# Sequence edits in a minibinder against Aliidongia LolA

Target, the outer membrane lipoprotein carrier protein LolA: MLAASVFSRPAHASDSFASLPYRSLLESVTTFLDAPPEKRSRLALLQRLRPDGDNLVARPLTMTIQAKSGPIEIPVADDNSFVLPVDDRLKDENPPVITNQPKGTLSLQVGVRILLPQTTHYAYSEFAEGVRQANAMTKRFAGMLWLFSQTADSVILRFYRPERQMLRIAAADGALTLIADDSGTIFVRLDKKLIDENPMMDLSEPALDALPAVSSR

Starting binder, 68 residues: MTAKEIVDKMSEEELKELKKKLEEEYIDTGKYIGKDGNLYINLDGFDPSTKYLLEAVEEALENKRKKQ

Structure prediction before any mutation:
């Protein structure tokens, strides 16, 4: 990688694959696990590949650790997330992790999933505590760059089935009902009054998890 | 709020620490904050927005020194 590659990019950028060193991927795993367990009790690490323009050039997306012992494939889920195998020998070797996508087309999103009760009846505080932990964890990932990030104030509920799922919040001043959109998820902006009230909620089925989100666009 | 607006509100000590981190840890690692506010790592290991951020930090430090 050189200054010439910045200025002569068309000739060289398309002849190699997007990749990262293993240690670069391991950094967020280590940061997550180094947090006290109580500060991540509602969280799971999310590492997710993000293609430029939301389109993969090669399908399906693949990730391979090019270890000295031979290639190690990392399964990539339908949402482009993966789980990095943690291994001290791979850490010491620091092999490249190579995708089948062209250079310049891929970034890694570093974040968390919010773990929710696998029931259909629980308090609003499950969302609020999840978001609080998620924001604190994002600050750990970003370090000084956190100053330039946005604080999550919402959750995106994901479900096992892509049906029109429902969330009912039994607020004191009247029940609120939210219905999944065309993507099969429910966007819930957290409301300070509801956080303080902590009403019970009912779901049409247990949520798979939630993703922290920012409501302002 | 733009990066410049954020940087202009930072204290001199915060700016010095951010400059050190940018020069030592971030500029060649591909880390950046996306438009959605989330942390990303460019797999190519280069993102010019971090260099622009470093330039903004250096300008803010210069402005604070001139006011002293």

The site had two main parts. In the starting model, the binder's second strand and the following loop paired with the backbone of target Leu106, Leu108 and Val110, while its helices covered a hydrophobic patch formed by target Met144, Leu145 and Phe148. All structures and outcomes were computed rather than measured, and may not reflect real binding. Each step was made on, and compared with, the best design so far, called the parent sequence.

Step 1. After Val7Leu and Glu17Asp, the binder was predicted to hold the target about as tightly as the parent sequence did. In the binder's first helix, Leu7 lay against target Phe148 as valine had. In the second, the shorter Asp17 lost steady contact with target Met144, suggesting that this contact mattered little. Neither edit was kept.

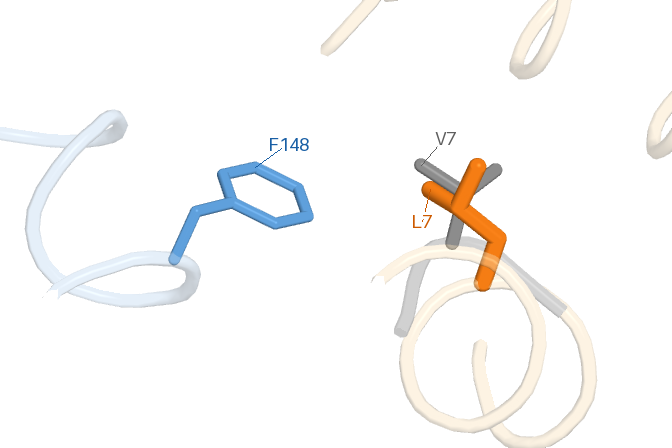
Val7Leu beside target Phe148, with the old side chain in gray, the new one in orange and the target in blue. Dashes in these pictures mark polar contacts in a single prediction; the discussion ignores those that don't recur across predictions.

Step 2. With Tyr40Phe, predicted binding stayed where it was, and the edit was dropped. Removing the hydroxyl cost this strand residue its hydrogen bond to target Arg50, but the ring still rested on target Arg50, Ser107 and Gln109. The hydroxyl therefore appeared dispensable.

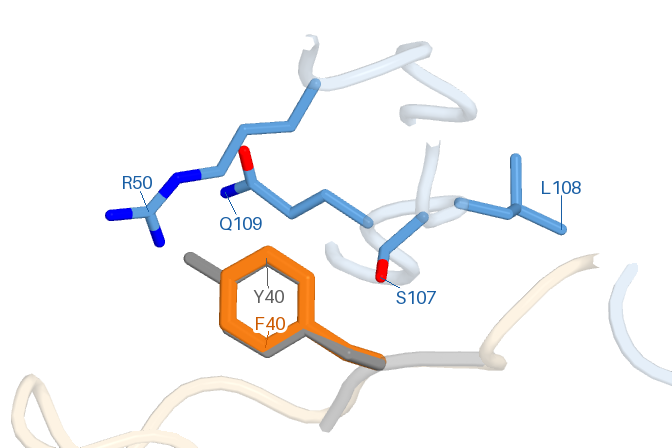
Tyr40Phe with target Arg50, Ser107, Leu108 and Gln109.

Step 3. The sequence containing Leu18Phe and Leu39Trp bound with essentially unchanged tightness in the model. Phe18, in the second helix, retained leucine's contacts with target Met144 and Phe148. On the pairing strand, Trp39 kept target Val110 and Phe141 and also reached Ala142 and Leu145. The wider coverage brought no evident benefit, and the parent sequence stood.

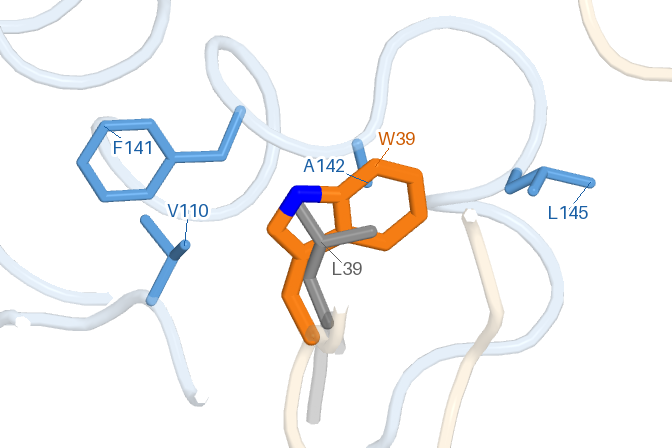
Leu39Trp with target Val110, Phe141, Ala142 and Leu145.

Step 4. When introduced together, Met10Ser and Asn38Gln impaired predicted binding and were discarded. Binder Met10, in a loop, had only grazed target Leu147, as strand residue Asn38 had target Gln109. The edited binder could not be placed reliably, and those faint contacts did not explain the loss.

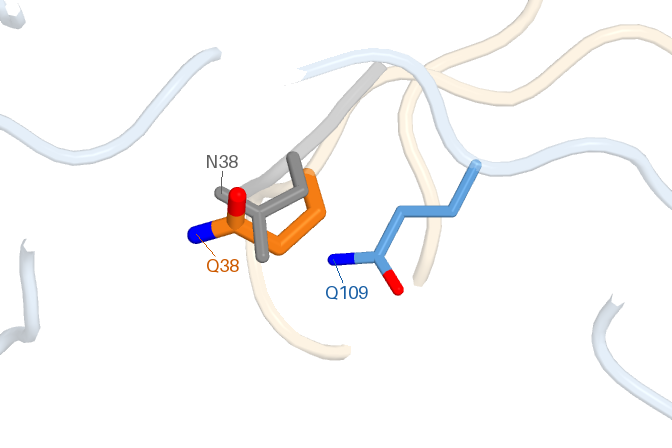
Asn38Gln with target Gln109.

Step 5. What Leu18Phe alone did to computed binding was leave it much as it was. The ring again met target Met144 and Phe148, while binder Glu17 lost contact with Met144. Either hydrophobic side chain seemed to suit this patch, and leucine was retained.

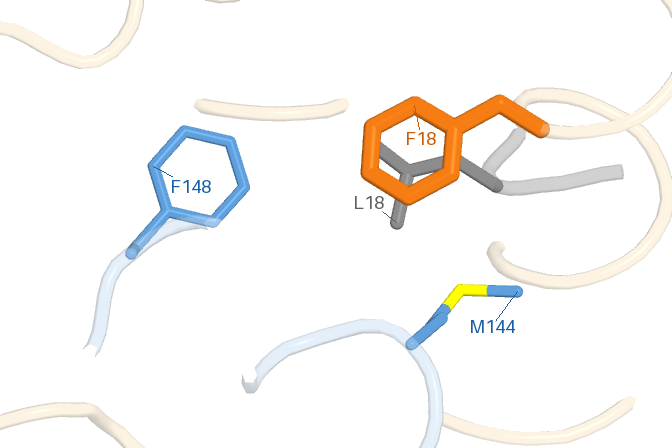
Leu18Phe with target Met144 and Phe148.

Step 6. Once Leu39Tyr was made, the binder was expected to grip the target more tightly than the parent sequence did, and the edit was carried forward. Tyr39 preserved the backbone hydrogen bond to target Val110 and the packing against Val110 and Phe141, and added Ala142. Tryptophan had also reached Ala142 without benefit, so that contact alone did not explain the gain. A smaller ring with a polar tip may have fitted better.

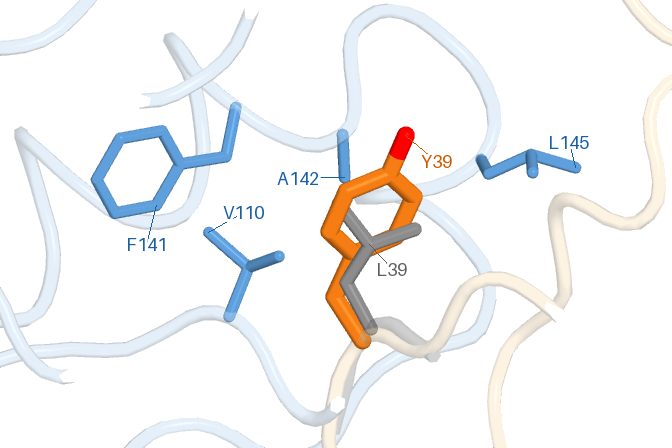
Leu39Tyr with target Val110, Phe141, Ala142 and Leu145.

Step 7. After Ile33Ser and Lys35Gln, the modelled hold on the target was about as tight as that of the parent sequence. In the first strand, Ser33 gave up isoleucine's packing against target Leu145 and Phe148 but hydrogen-bonded to Ser149, possibly an even exchange. Loop residue 35 only brushed target Gln150 before and after. Neither edit was adopted.

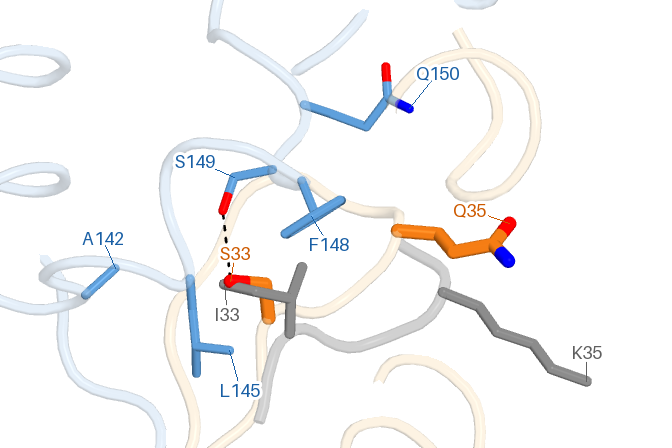
Ile33Ser and Lys35Gln with target Leu145, Phe148, Ser149 and Gln150.

Step 8. As for Lys21Glu and Tyr26Phe, both in the second helix, predicted binding stayed about level, and the parent sequence was kept. Phe26 still lay against target Leu145 but lacked tyrosine's hydrogen bonds to the backbone of Ala142 and Met144. Glu21 touched target Met144 as lysine had and gained a hydrogen bond to its backbone. Either the ring sufficed at position 26, or Glu21 compensated.

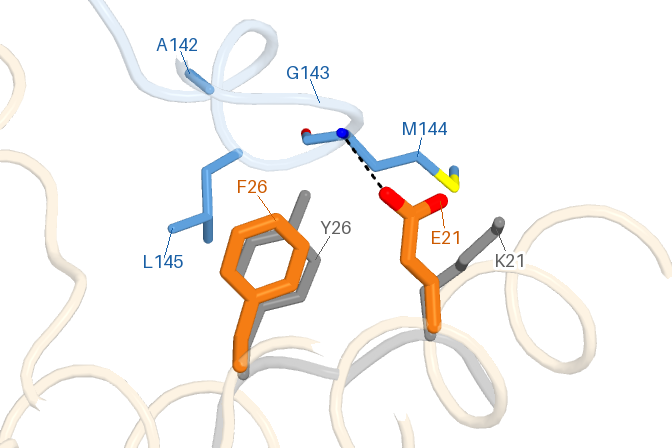
Tyr26Phe and Lys21Glu with target Ala142, Gly143, Met144 and Leu145.

Step 9. The sequence containing Asn38Lys and Tyr39Lys was predicted to bind far more loosely and was set aside. Lys38 made fuller contact with target Gln109. Lys39 kept the strand pairing and hydrogen-bonded to the backbone of target Phe141, but lost the packing against Val110 and Ala142. A charge in place of a ring on this nonpolar surface was a plausible cause, although the edits were not separated.

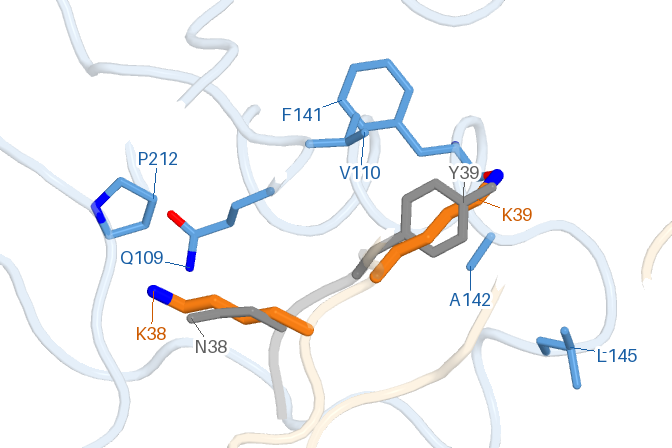
Tyr39Lys and Asn38Lys with target Gln109, Val110, Phe141 and Ala142.

Step 10. When introduced into the binder, Ala3Asn and Leu18Arg severely impaired computed binding and were rejected. Both original residues had touched target Phe148, and Leu18 also Met144, whereas neither replacement made a steady contact. The binder shifted, and its Ile6 and Val7 also left Phe148. The hydrophobic patch probably accommodated one or both polar replacements poorly.

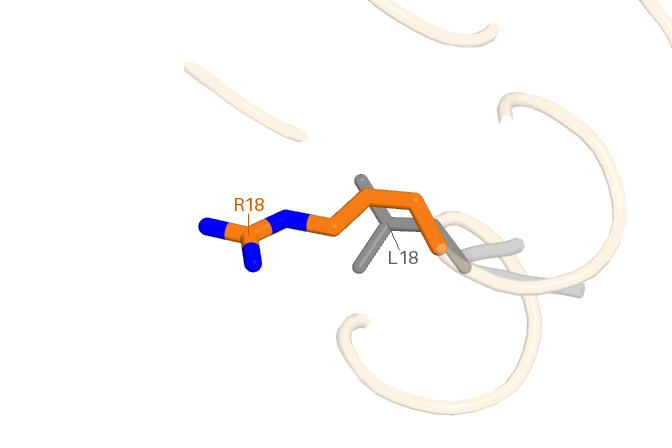
Leu18Arg, with the old binder laid onto the new pose and no target residue near enough to draw.

Step 11. What Leu18Phe and Tyr26Glu did to predicted binding was weaken it greatly, and neither was kept. No reliable placement emerged, so the new contacts were unknown. Leu18Phe had been neutral in an earlier parent sequence, which pointed to Tyr26Glu. That edit put a carboxylate where a ring had covered target Leu145 and a hydroxyl had bonded to the nearby backbone.

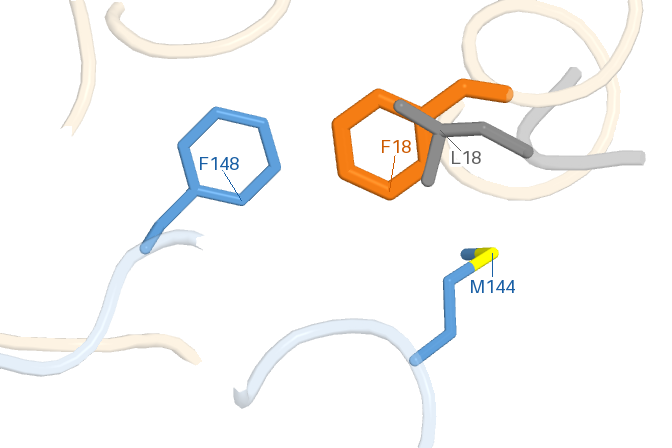
Leu18Phe with target Met144 and Phe148.

Step 12. Once Glu17Asn and Leu22Ser were made, the expected grip was far looser than that of the parent sequence, which was retained. These second-helix residues had only skimmed target Met144 and Leu145, respectively. Ser22 still did so, while Asn17 had no steady contact. However, binder Tyr26 lost its packing on Leu145 and both hydrogen bonds to the target backbone. The effect may thus have been indirect, perhaps through loss of support for the helix.

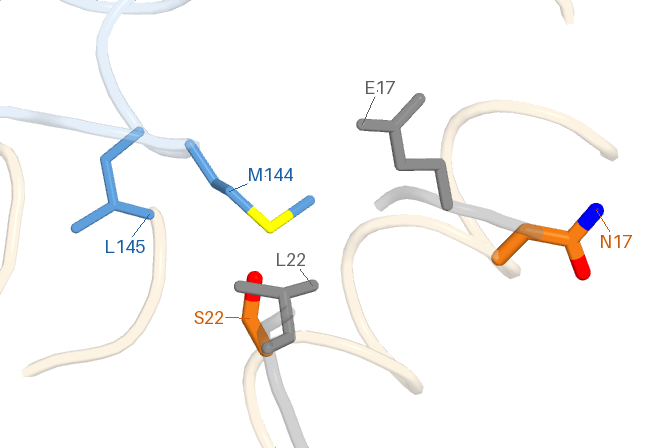
Leu22Ser and Glu17Asn with target Met144 and Leu145.

Step 13. After Ala3Lys and Asp44Asn, the binder was predicted to hold the target far more tightly than the parent sequence did, and both edits were carried forward. Lys3 stayed against target Phe148, presumably through its aliphatic stem. In the loop after the pairing strand, Asp44 had touched target Lys103 and hydrogen-bonded to the Gly104 backbone. Asn44 kept the first contact and traded the second for packing on target Ala18 and hydrogen bonds with Ser19, one between backbones. An amide can donate hydrogen bonds as well as accept them, which may have suited this site, but neither edit was tested alone.

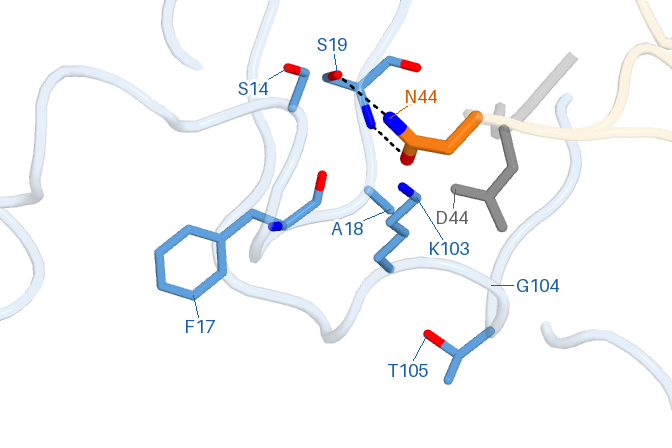
Asp44Asn with target Ala18, Ser19, Lys103 and Gly104.

Step 14. With Met10Phe and Tyr26Ile, modelled binding became much worse, and both were dropped. Phe10 touched target Leu147, as methionine did in this parent sequence. Ile26 kept target Leu145 but lost the hydrogen bond to the Met144 backbone. Phe26 had also lacked that bond without evident cost, so the missing ring, isoleucine's branched shape or the bulk of Phe10 could have been responsible.

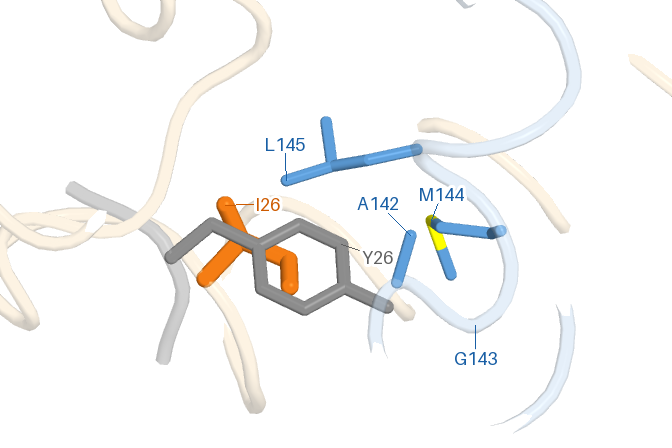
Tyr26Ile with target Ala142, Gly143, Met144 and Leu145.

Step 15. The sequence containing Glu14Asp and Asn42Arg was predicted to bind more tightly and was adopted. Second-helix residue 14 remained at the fringe of target Met144. On the pairing strand, Asn42 had hydrogen-bonded to target Asp52 and Ser107. Arg42 kept the Ser107 bond, formed a salt bridge with Asp52 and bonded to the target Gly104 backbone, although binder Asn44 lost its backbone pairing with target Ser19. The charge pair offered a plausible explanation, but the contributions of the two edits were not resolved.

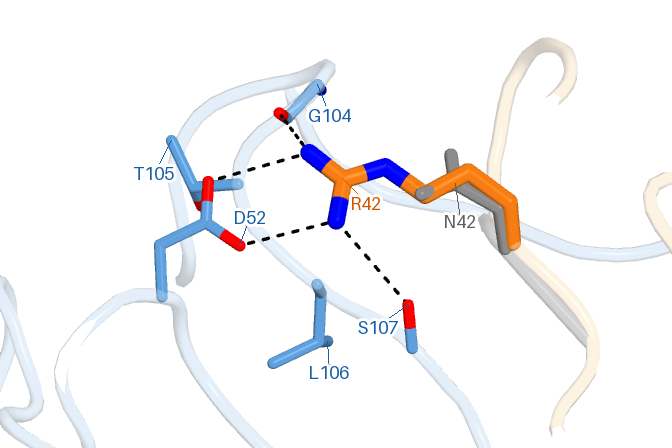
Asn42Arg with target Asp52, Gly104 and Ser107.

The best design combined Ala3Lys, Glu14Asp, Leu39Tyr, Asn42Arg and Asp44Asn. Its interface was modelled with confidence, and its predicted binding was far better than that of the starting binder.

Final binder: MTKKEIVDKMSEEDLKELKKKLEEEYIDTGKYIGKDGNYYIRLNGFDPSTKYLLEAVEEALENKRKKQ

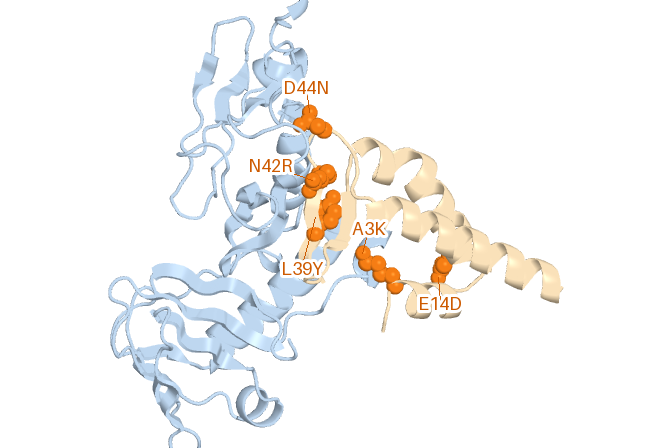
The whole final complex, with the target in pale blue, the binder in pale orange and side chains that differ from the start as orange spheres.

Overall, the predictions favored a binder whose residues 39, 41 and 43 paired with the backbone of target Val110, Leu108 and Leu106 and covered the adjoining nonpolar surface. Tyrosine fared best at position 39, and either tyrosine or phenylalanine served at 40. Arginine at 42, facing target Asp52, and asparagine at 44, facing target Ser19, were each favored as part of a paired edit.

Over target Met144, Leu145 and Phe148, the predictions favored leucine or phenylalanine at binder position 18, an aromatic ring at 26, and retention of Met10 and Leu22. They argued against charged residues at 18, 26 or 39 and against serine at 10 or 22, although each of those warnings rested on two edits made together.